Biochemist: The target is an antibiotic biosynthesis monooxygenase from Halobacteria, possibly one domain of it, and the binder is a nanobody.

Target sequence: MSGNGADDGDDLIVRVWHGWTDPEDADAYEQFLADPDDGLLATMSGEGFLGSDLLRRDAGEEVEFVTQIWFSNYDAVREFAGENYENAHVPEPARELLARWDDEATHYHCRASQRR

Starting nanobody: EVKLVESGGGLVQPGGSLRLSCAASGGIYRLIYMGWYRQTPGKQRDLVADITLRGSTNYGDSVKGRFTISRDNTKNTVYLQMNSLKPEDTAVYYCARIKISFNYDFSKSVDYWGQGTQVTVSS

Here is the predicted structure of the unmutated complex.
């Protein structure tokens, strides 16, 4: 999908992180993250930041959220998260809304993507 | 769409007390992180205290132990109880909505301010 003839070999990197809320806190957490004007995800910037997705699954006693943050390379990941980039930093307003969360974020090379 | 209205300022003697109120409008989900700032003429606005939706607090060094921030989420109101007031506490006090940036250090900024309420501490 790059232009004609060249494959530069650089995979995009997706950073994946999971958090869970109690049902009564889920809408507040989603708003905290995903409000298009005020949400935490909307404040992201930087040359290697390519976008984000927030996924939600309501599972009865808890609600699961997955953030997927797309970067052009691992240098962009380190600029965002520091040298120990697998560690997840959770700001206080989010910690108060989350019932539990992963201590680390997982990073994947994106090998193929199909979107219509 | 966030509107903040402060009240409770006034003139008070050193050692006295005041309670400021900030009535906020907008959905509670837009008021997750709130604070009080103050400004003297010719200076930038300084953090006095901030508070999260669930009540975690942070204070500026000069007011720690004397001021208490609190909130009542049923009334969408944030309070600042100011005790043991000193002349150097004289300032315009502003209610603020605080925004966190999703970057390495989760930096804070204010994107909605109230109109301010004057507090004057003098003998």
């Amino acid at each position: 999908m790059s232009g004609n003839g060249a494959d530069d070999g650089d995979d995009l990197i997706v950073r994946v992180w999971h958090g869970w809320t109690d049902p009564e806190d889920a809408d507040a957490y989603e708003q905290f993250l995903a409000d298009p004007d005020d949400g935490l995800l909307a404040t992201m910037s930087g040359e290697g930041f390519l976008g984000s997705d927030l996924l939600r699954r309501d599972a009865g006693e808890e609600v699961e959220f997955v953030t997927q943050i797309w970067f052009s390379n691992y240098d962009a990941v380190r600029e965002f998260a520091g040298e120990n980039y697998e560690n997840a930093h959770v700001p206080e307003p989010a910690r108060e809304l989350l019932a539990r969360w992963d201590d680390e974020a997982t990073h994947y090379h994106c090998r193929a993507s199909q979107r219509r | 769409e966030v509107k903040l209205v402060e009240s409770g300022g006034g003139l008070v003697q050193p050692g006295g007390s005041l309670r400021l109120s900030c009535a906020a409008s907008g959905g509670i989900y837009r008021l997750i992180y709130m604070g009080w700032y103050r400004q003297t003429p010719g200076k930038q606005r300084d953090l006095v205290a901030d508070i999260t939706l669930r009540g975690s607090t942070n204070y500026g060094d000069s007011v720690k132990g004397r001021f208490t921030i609190s909130r009542d989420n049923t009334k969408n109101t944030v309070y600042l109880q100011m005790n043991s007031l000193k002349p150097e506490d004289t300032a315009v006090y502003y209610c603020a909505r605080i925004k966190i940036s999703f970057n390495y250090d989760f930096s804070k900024s204010v994107d909605y301010w109230g109109q301010g309420t004057q507090v004057t501490v003098s003998s």

What does the site look like?

Structural biologist: It spans helices and loops, mixing acidic residues such as Asp25, Asp38, Glu92 and Glu96 with nonpolar ones such as Leu40, Phe80 and Pro93. All structures and outcomes here are computed, not measured. Numbering runs sequentially along each chain, without an antibody scheme. Each round builds on the best design so far, the parent.

Biochemist: Is Arg54Gln in the binder worth making?

Structural biologist: Probably not; binding is predicted to fall. In CDR2, Arg54 forms a salt bridge with target Asp25 and meets Glu96 through packing and a backbone hydrogen bond. The variant has no reliable pose, but neutral glutamine cannot keep that salt bridge, a plausible cost.

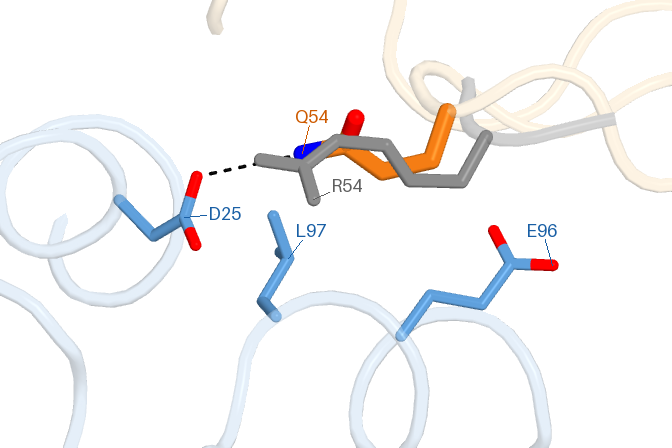
Arg54Gln, with the old side chain gray, the new one orange, and target Asp25, Glu96 and Leu97 blue. The close-ups each come from a single predicted structure, whose polar contacts are dashed; the description keeps to bonds found in a majority of the models.

Biochemist: Would Ser56Tyr make the binder better?

Structural biologist: Probably, yes; it is predicted to improve, and becomes the parent. This CDR2 serine hydrogen-bonds to target Glu92 and Glu96. Tyrosine gives up those bonds and rests against Glu92. Its ring may cover more surface, but the contacts don't clearly explain the gain.

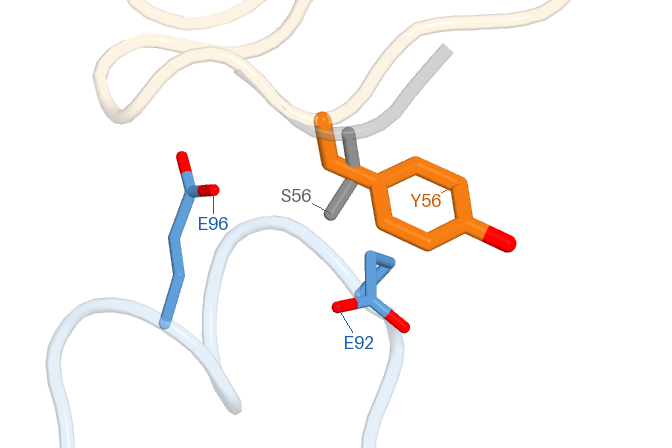
Ser56Tyr beside target Glu92 and Glu96.

Biochemist: Does Tyr104Arg weaken or strengthen the association?

Structural biologist: It strengthens it in the prediction, and is kept. In CDR3, tyrosine lies against target Ala81 and Gly82. Arginine still touches Gly82, hydrogen-bonds to the backbone of Arg78 and Glu79, and adds a backbone-to-backbone bond with Phe80. A long hydrogen-bond donor seems to suit these backbone oxygens.

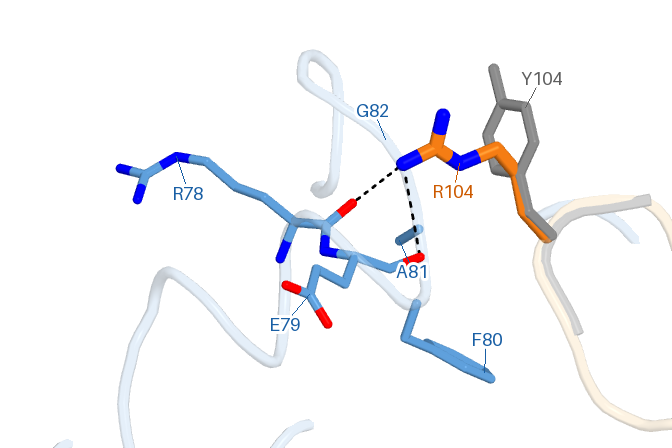
Tyr104Arg with the target stretch from Arg78 to Gly82.

Biochemist: How about Lys99Ala with Asn103Val? Worth it?

Structural biologist: Probably not; predicted binding falls sharply. Both sit in CDR3, where Lys99 hydrogen-bonds to the backbone of target Asp37 and leans on Asp38, while Asn103 only grazes target Phe80. The variant cannot be placed with confidence. Losing a positive charge beside an acidic loop could hurt, but neither substitution is tested alone.

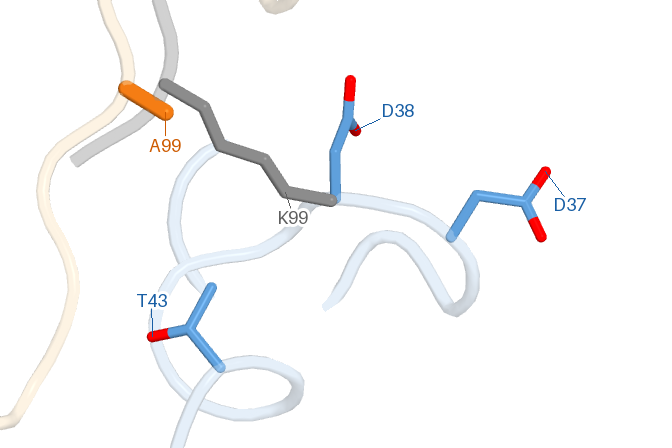
Lys99Ala near target Asp37, Asp38 and Thr43.

Biochemist: Would Arg54Asn improve the binder?

Structural biologist: Probably not; it looks far worse. Asparagine still touches target Glu96, but the Asp25 salt bridge disappears, as do the backbone hydrogen bonds from binder positions 53 and 54 to Glu96. Together with the glutamine result, this suggests that arginine's charge and reach help hold CDR2 in place.

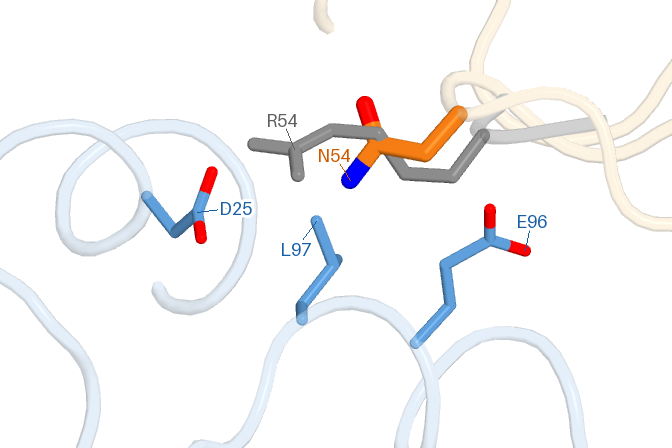
Arg54Asn with target Asp25, Glu96 and Leu97.

Biochemist: Does Arg30Lys weaken or strengthen binding?

Structural biologist: It is predicted to do neither, so the parent stays. Either residue at this CDR1 position forms salt bridges with target Asp35 and Asp38, so positive charge seems sufficient. Binder Lys99 loses its hydrogen bond to the target's Asp37 backbone, at no evident cost.

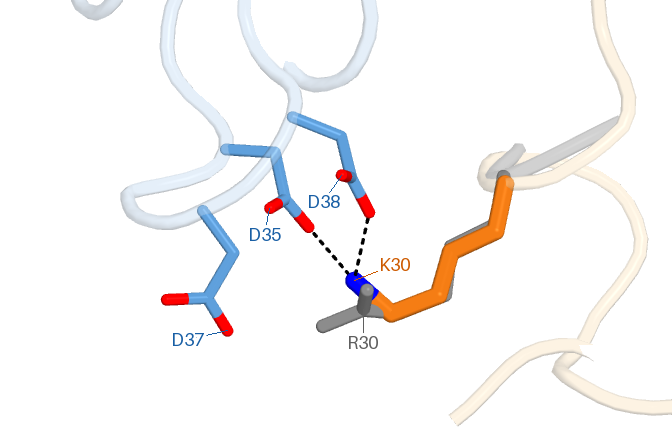
Arg30Lys beside target Asp35, Asp37 and Asp38.

Biochemist: Is Phe102Lys with Arg104Met worth a try?

Structural biologist: Probably not; a large drop in binding is predicted, with no dependable pose. In CDR3, Phe102 nestles among target Leu40, Leu41, Met44, Ile69 and Phe80, a greasy setting where a charge should be costly. Methionine, meanwhile, cannot reproduce the side-chain hydrogen bonds from Arg104 to the target backbone. Either or both could be responsible.

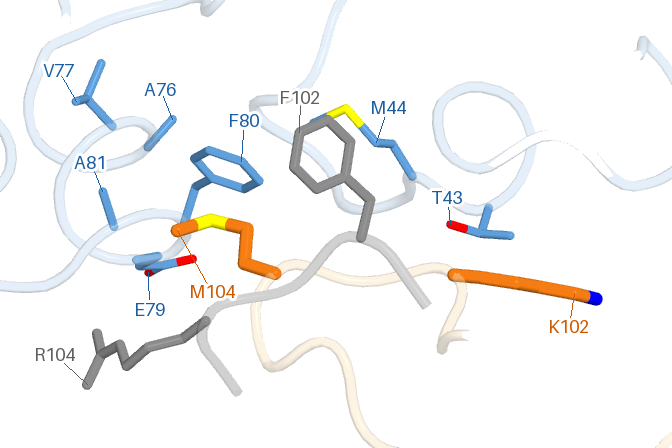
Phe102Lys and Arg104Met laid onto the parent's pose, with target residues including Thr43, Met44, Glu79 and Phe80.

Biochemist: Would Ile32Leu plus Phe106Gly make a better binder?

Structural biologist: Probably not; the pair looks much worse, and its pose is uncertain. In the parent, Ile32 of CDR1 touches target Phe32, and Phe106 of CDR3 lies against target His89 and Pro91. Leucine reshapes one nonpolar side chain and glycine removes the other, but this round cannot separate their effects.

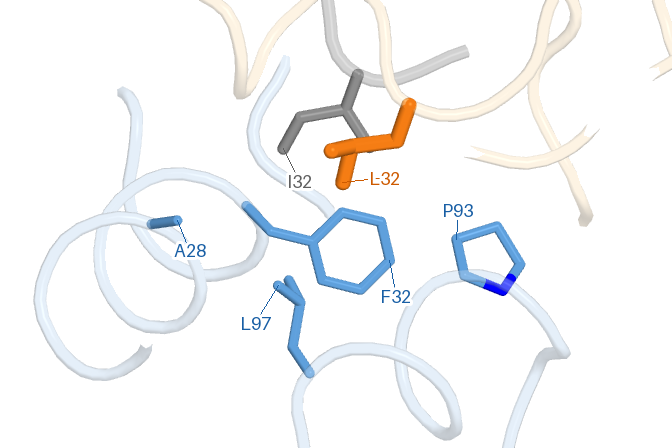
Ile32Leu among target Ala28, Phe32, Pro93 and Leu97.

Biochemist: Does Arg30Lys with Thr52Leu weaken or strengthen the association?

Structural biologist: It strengthens the modelled association, and both are carried forward. Lys30 retains both salt bridges. In CDR2, Leu52 gives up threonine's hydrogen bond to target Glu96 but extends its packing from Pro93 and Glu96 to Glu92. Nearby, binder Gly55 and Tyr56 gain backbone hydrogen bonds to Glu96, and Arg54 gains a bond to the target's Glu24 backbone.

Some contacts go: binder Tyr56 leaves target Glu92, and binder Lys99 and Arg104 lose their bonds to the backbones of target Asp37 and Phe80, respectively. Since Arg30Lys alone makes little difference, leucine probably drives the gain, perhaps by seating CDR2 better against the helix.

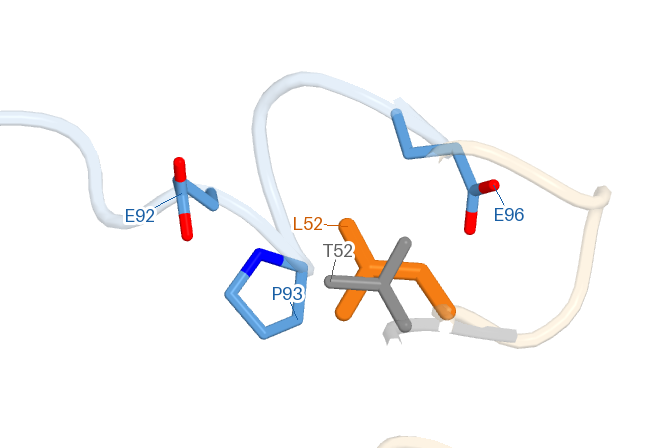
Thr52Leu against target Glu92, Pro93 and Glu96.

Biochemist: Is Leu52His worth making?

Structural biologist: Probably not; binding is expected to fall steeply. No trustworthy pose emerges, so I can only infer that a rigid, polar ring fits poorly where leucine covers target Pro93 and its neighbors Glu92 and Glu96.

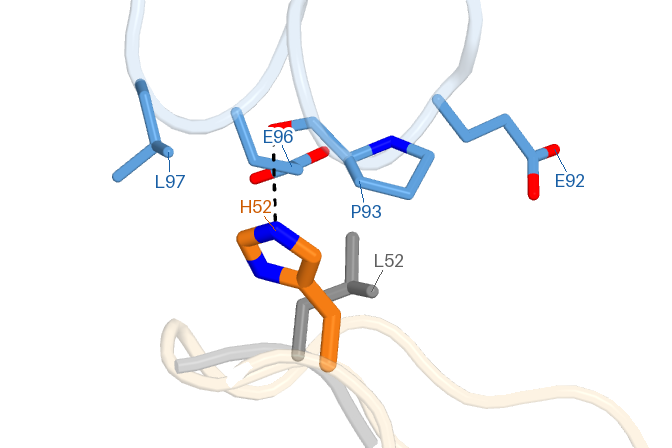
Leu52His with target Glu92, Pro93, Glu96 and Leu97.

Biochemist: Would Phe106Gly alone make the binder better?

Structural biologist: Probably not; the prediction is far worse. The ring's packing against target His89 and Pro91 goes, and glycine makes no lasting contact. Binder Ile100 also loses target Leu40, and binder Phe102 its backbone bond to Thr43. Extra contacts from binder Arg104 to target Phe80, Ala81 and Gly82 don't compensate. The ring may brace CDR3 as well as cover the target.

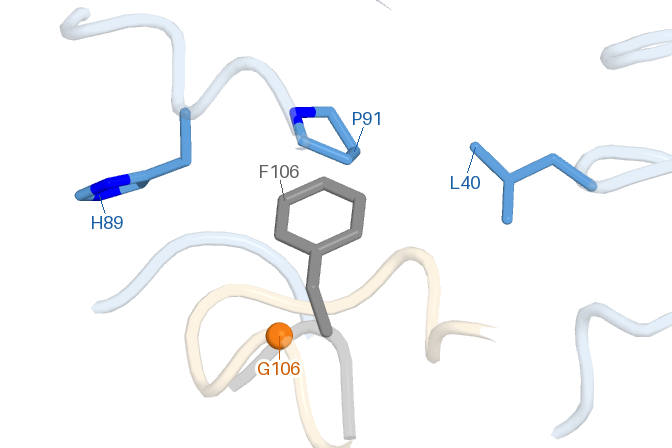
Phe106Gly near target Leu40, His89 and Pro91.

Biochemist: Does Leu53Asn weaken or strengthen binding?

Structural biologist: It greatly weakens predicted binding. This CDR2 position keeps its backbone hydrogen bond to target Glu96, but binder Arg54, Tyr56 and Asn58 lose hydrogen bonds to target Glu24, Glu96 and Glu92, respectively. Leucine's nonpolar bulk may help position the surrounding loop.

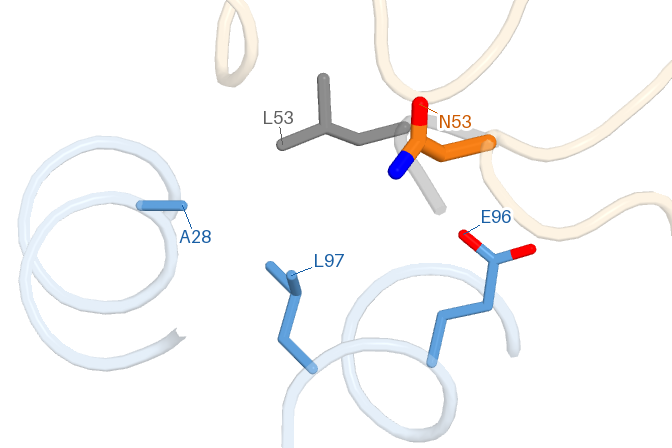
Leu53Asn beside target Ala28, Glu96 and Leu97.

Biochemist: What about Leu52His and Arg54Asn together? Worth it?

Structural biologist: Probably not; a large loss of binding is predicted, and no convincing pose remains. Each is also unfavorable alone. Combining them presumably sacrifices both leucine's fit around target Pro93 and arginine's links to Glu24 and Asp25.

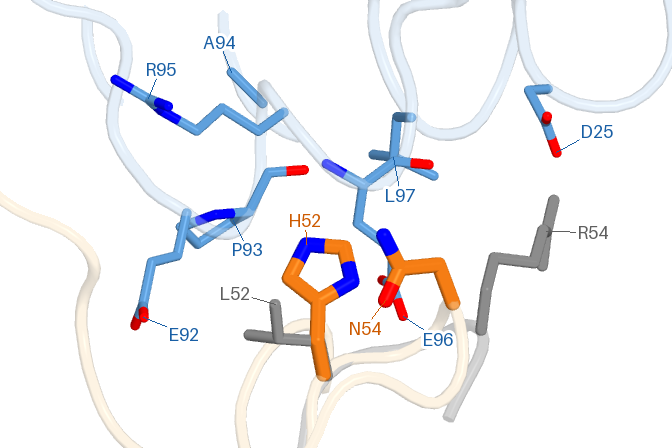
Leu52His and Arg54Asn laid onto the parent's pose, with target Asp25 and Glu92 through Leu97.

Biochemist: Would Phe102Tyr improve the binder?

Structural biologist: Probably, yes; it looks better and becomes the parent. Tyrosine keeps the packing with target Met44 and Phe80 and the backbone bond to Thr43. It loses Leu40, Leu41 and Ile69, but adds a hydrogen bond to the Phe80 backbone. The hydroxyl may give the ring a polar anchor.

Elsewhere, binder Tyr33 gains a hydrogen bond to target Glu92, binder Ser101 meets target Thr43, and binder Ile100 trades target Leu40 for Phe32. Those shifts may contribute too.

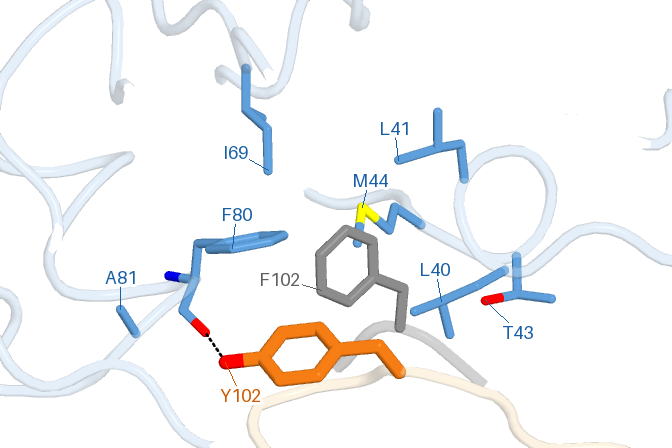
Phe102Tyr among target residues including Leu40, Thr43, Met44, Ile69 and Phe80.

Biochemist: Does Leu52Val weaken or strengthen the association?

Structural biologist: It weakens it markedly in the prediction. Valine still touches target Pro93 and Glu96 but no longer reaches Glu92. That glutamate also loses its hydrogen bond with binder Tyr33, although binder Tyr56 now rests on it. Valine is short and branches near the backbone, like the original threonine, so leucine's reach appears to matter.

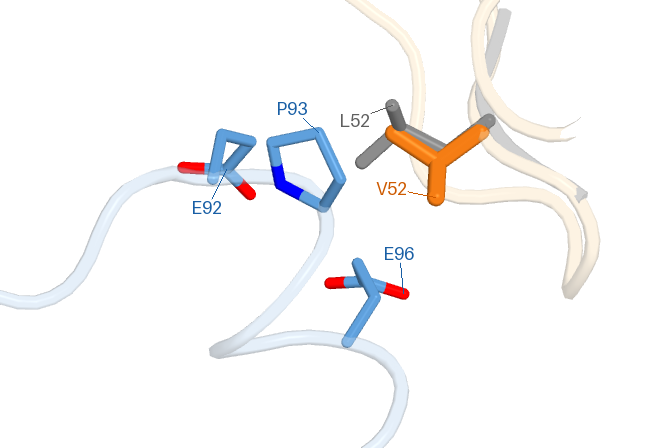
Leu52Val against target Glu92, Pro93 and Glu96.

Biochemist: Is Tyr56Ser with Arg104Tyr worth making?

Structural biologist: Not for binding; little change is expected, and the parent stays. Both restore starting residues. Ser56 keeps the backbone bond to target Glu96 and replaces ring packing there with another hydrogen bond. Tyr104 touches target Gly82, giving up the salt bridge, packing and hydrogen bond that arginine now makes with Glu79. The earlier gains may depend on their surroundings, or these two effects may offset each other.

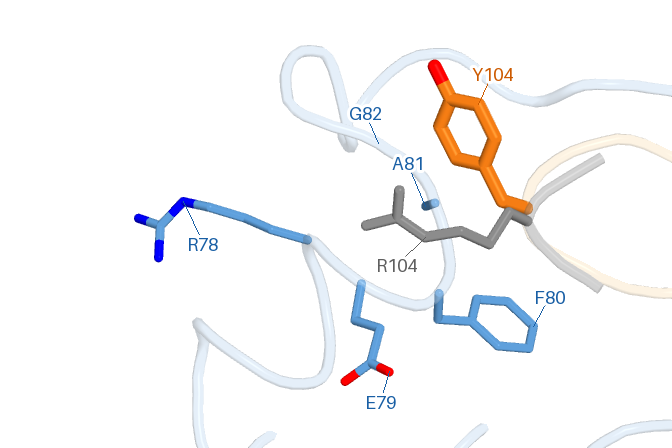
Arg104Tyr with the target stretch from Arg78 to Gly82.

Biochemist: Which design comes out best overall?

Structural biologist: The one carrying Arg30Lys, Thr52Leu, Ser56Tyr, Phe102Tyr and Tyr104Arg. It is predicted to bind far better than the start, with a confidently modelled interface.

Its sequence is: EVKLVESGGGLVQPGGSLRLSCAASGGIYKLIYMGWYRQTPGKQRDLVADILLRGYTNYGDSVKGRFTISRDNTKNTVYLQMNSLKPEDTAVYYCARIKISYNRDFSKSVDYWGQGTQVTVSS

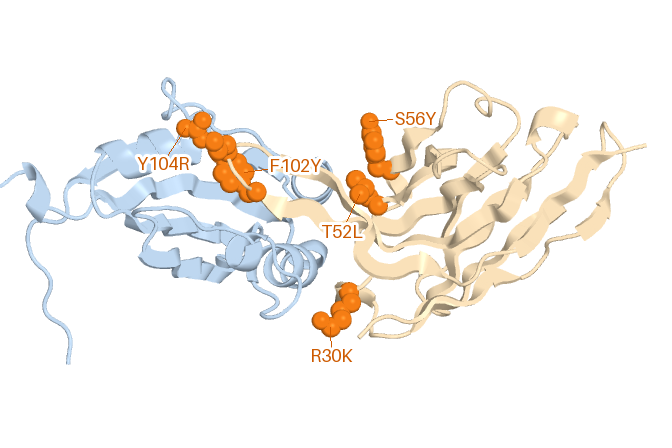
The final complex, with the target pale blue, the binder pale orange and the side chains that differ from the start as orange spheres.

Biochemist: So what does this target want from a binder?

Structural biologist: The predictions favor positive charge facing its aspartates: binder Arg54 for target Asp25, and either lysine or arginine at position 30 for Asp35 and Asp38. They favor leucines at binder positions 52 and 53, with the CDR2 backbone hydrogen-bonded to target Glu96.

In CDR3 they favor aromatic rings: Tyr102 against target Met44 and Phe80, and Phe106 against target Leu40, His89 and Pro91. Binder Tyr56 and Arg104 help when introduced, but can later be reverted together with little change.

They argue against neutral amides at binder position 54, valine or histidine at 52, asparagine at 53 and glycine at 106. Lysine at 102 and removing Lys99 also look risky, though that evidence comes only from paired substitutions.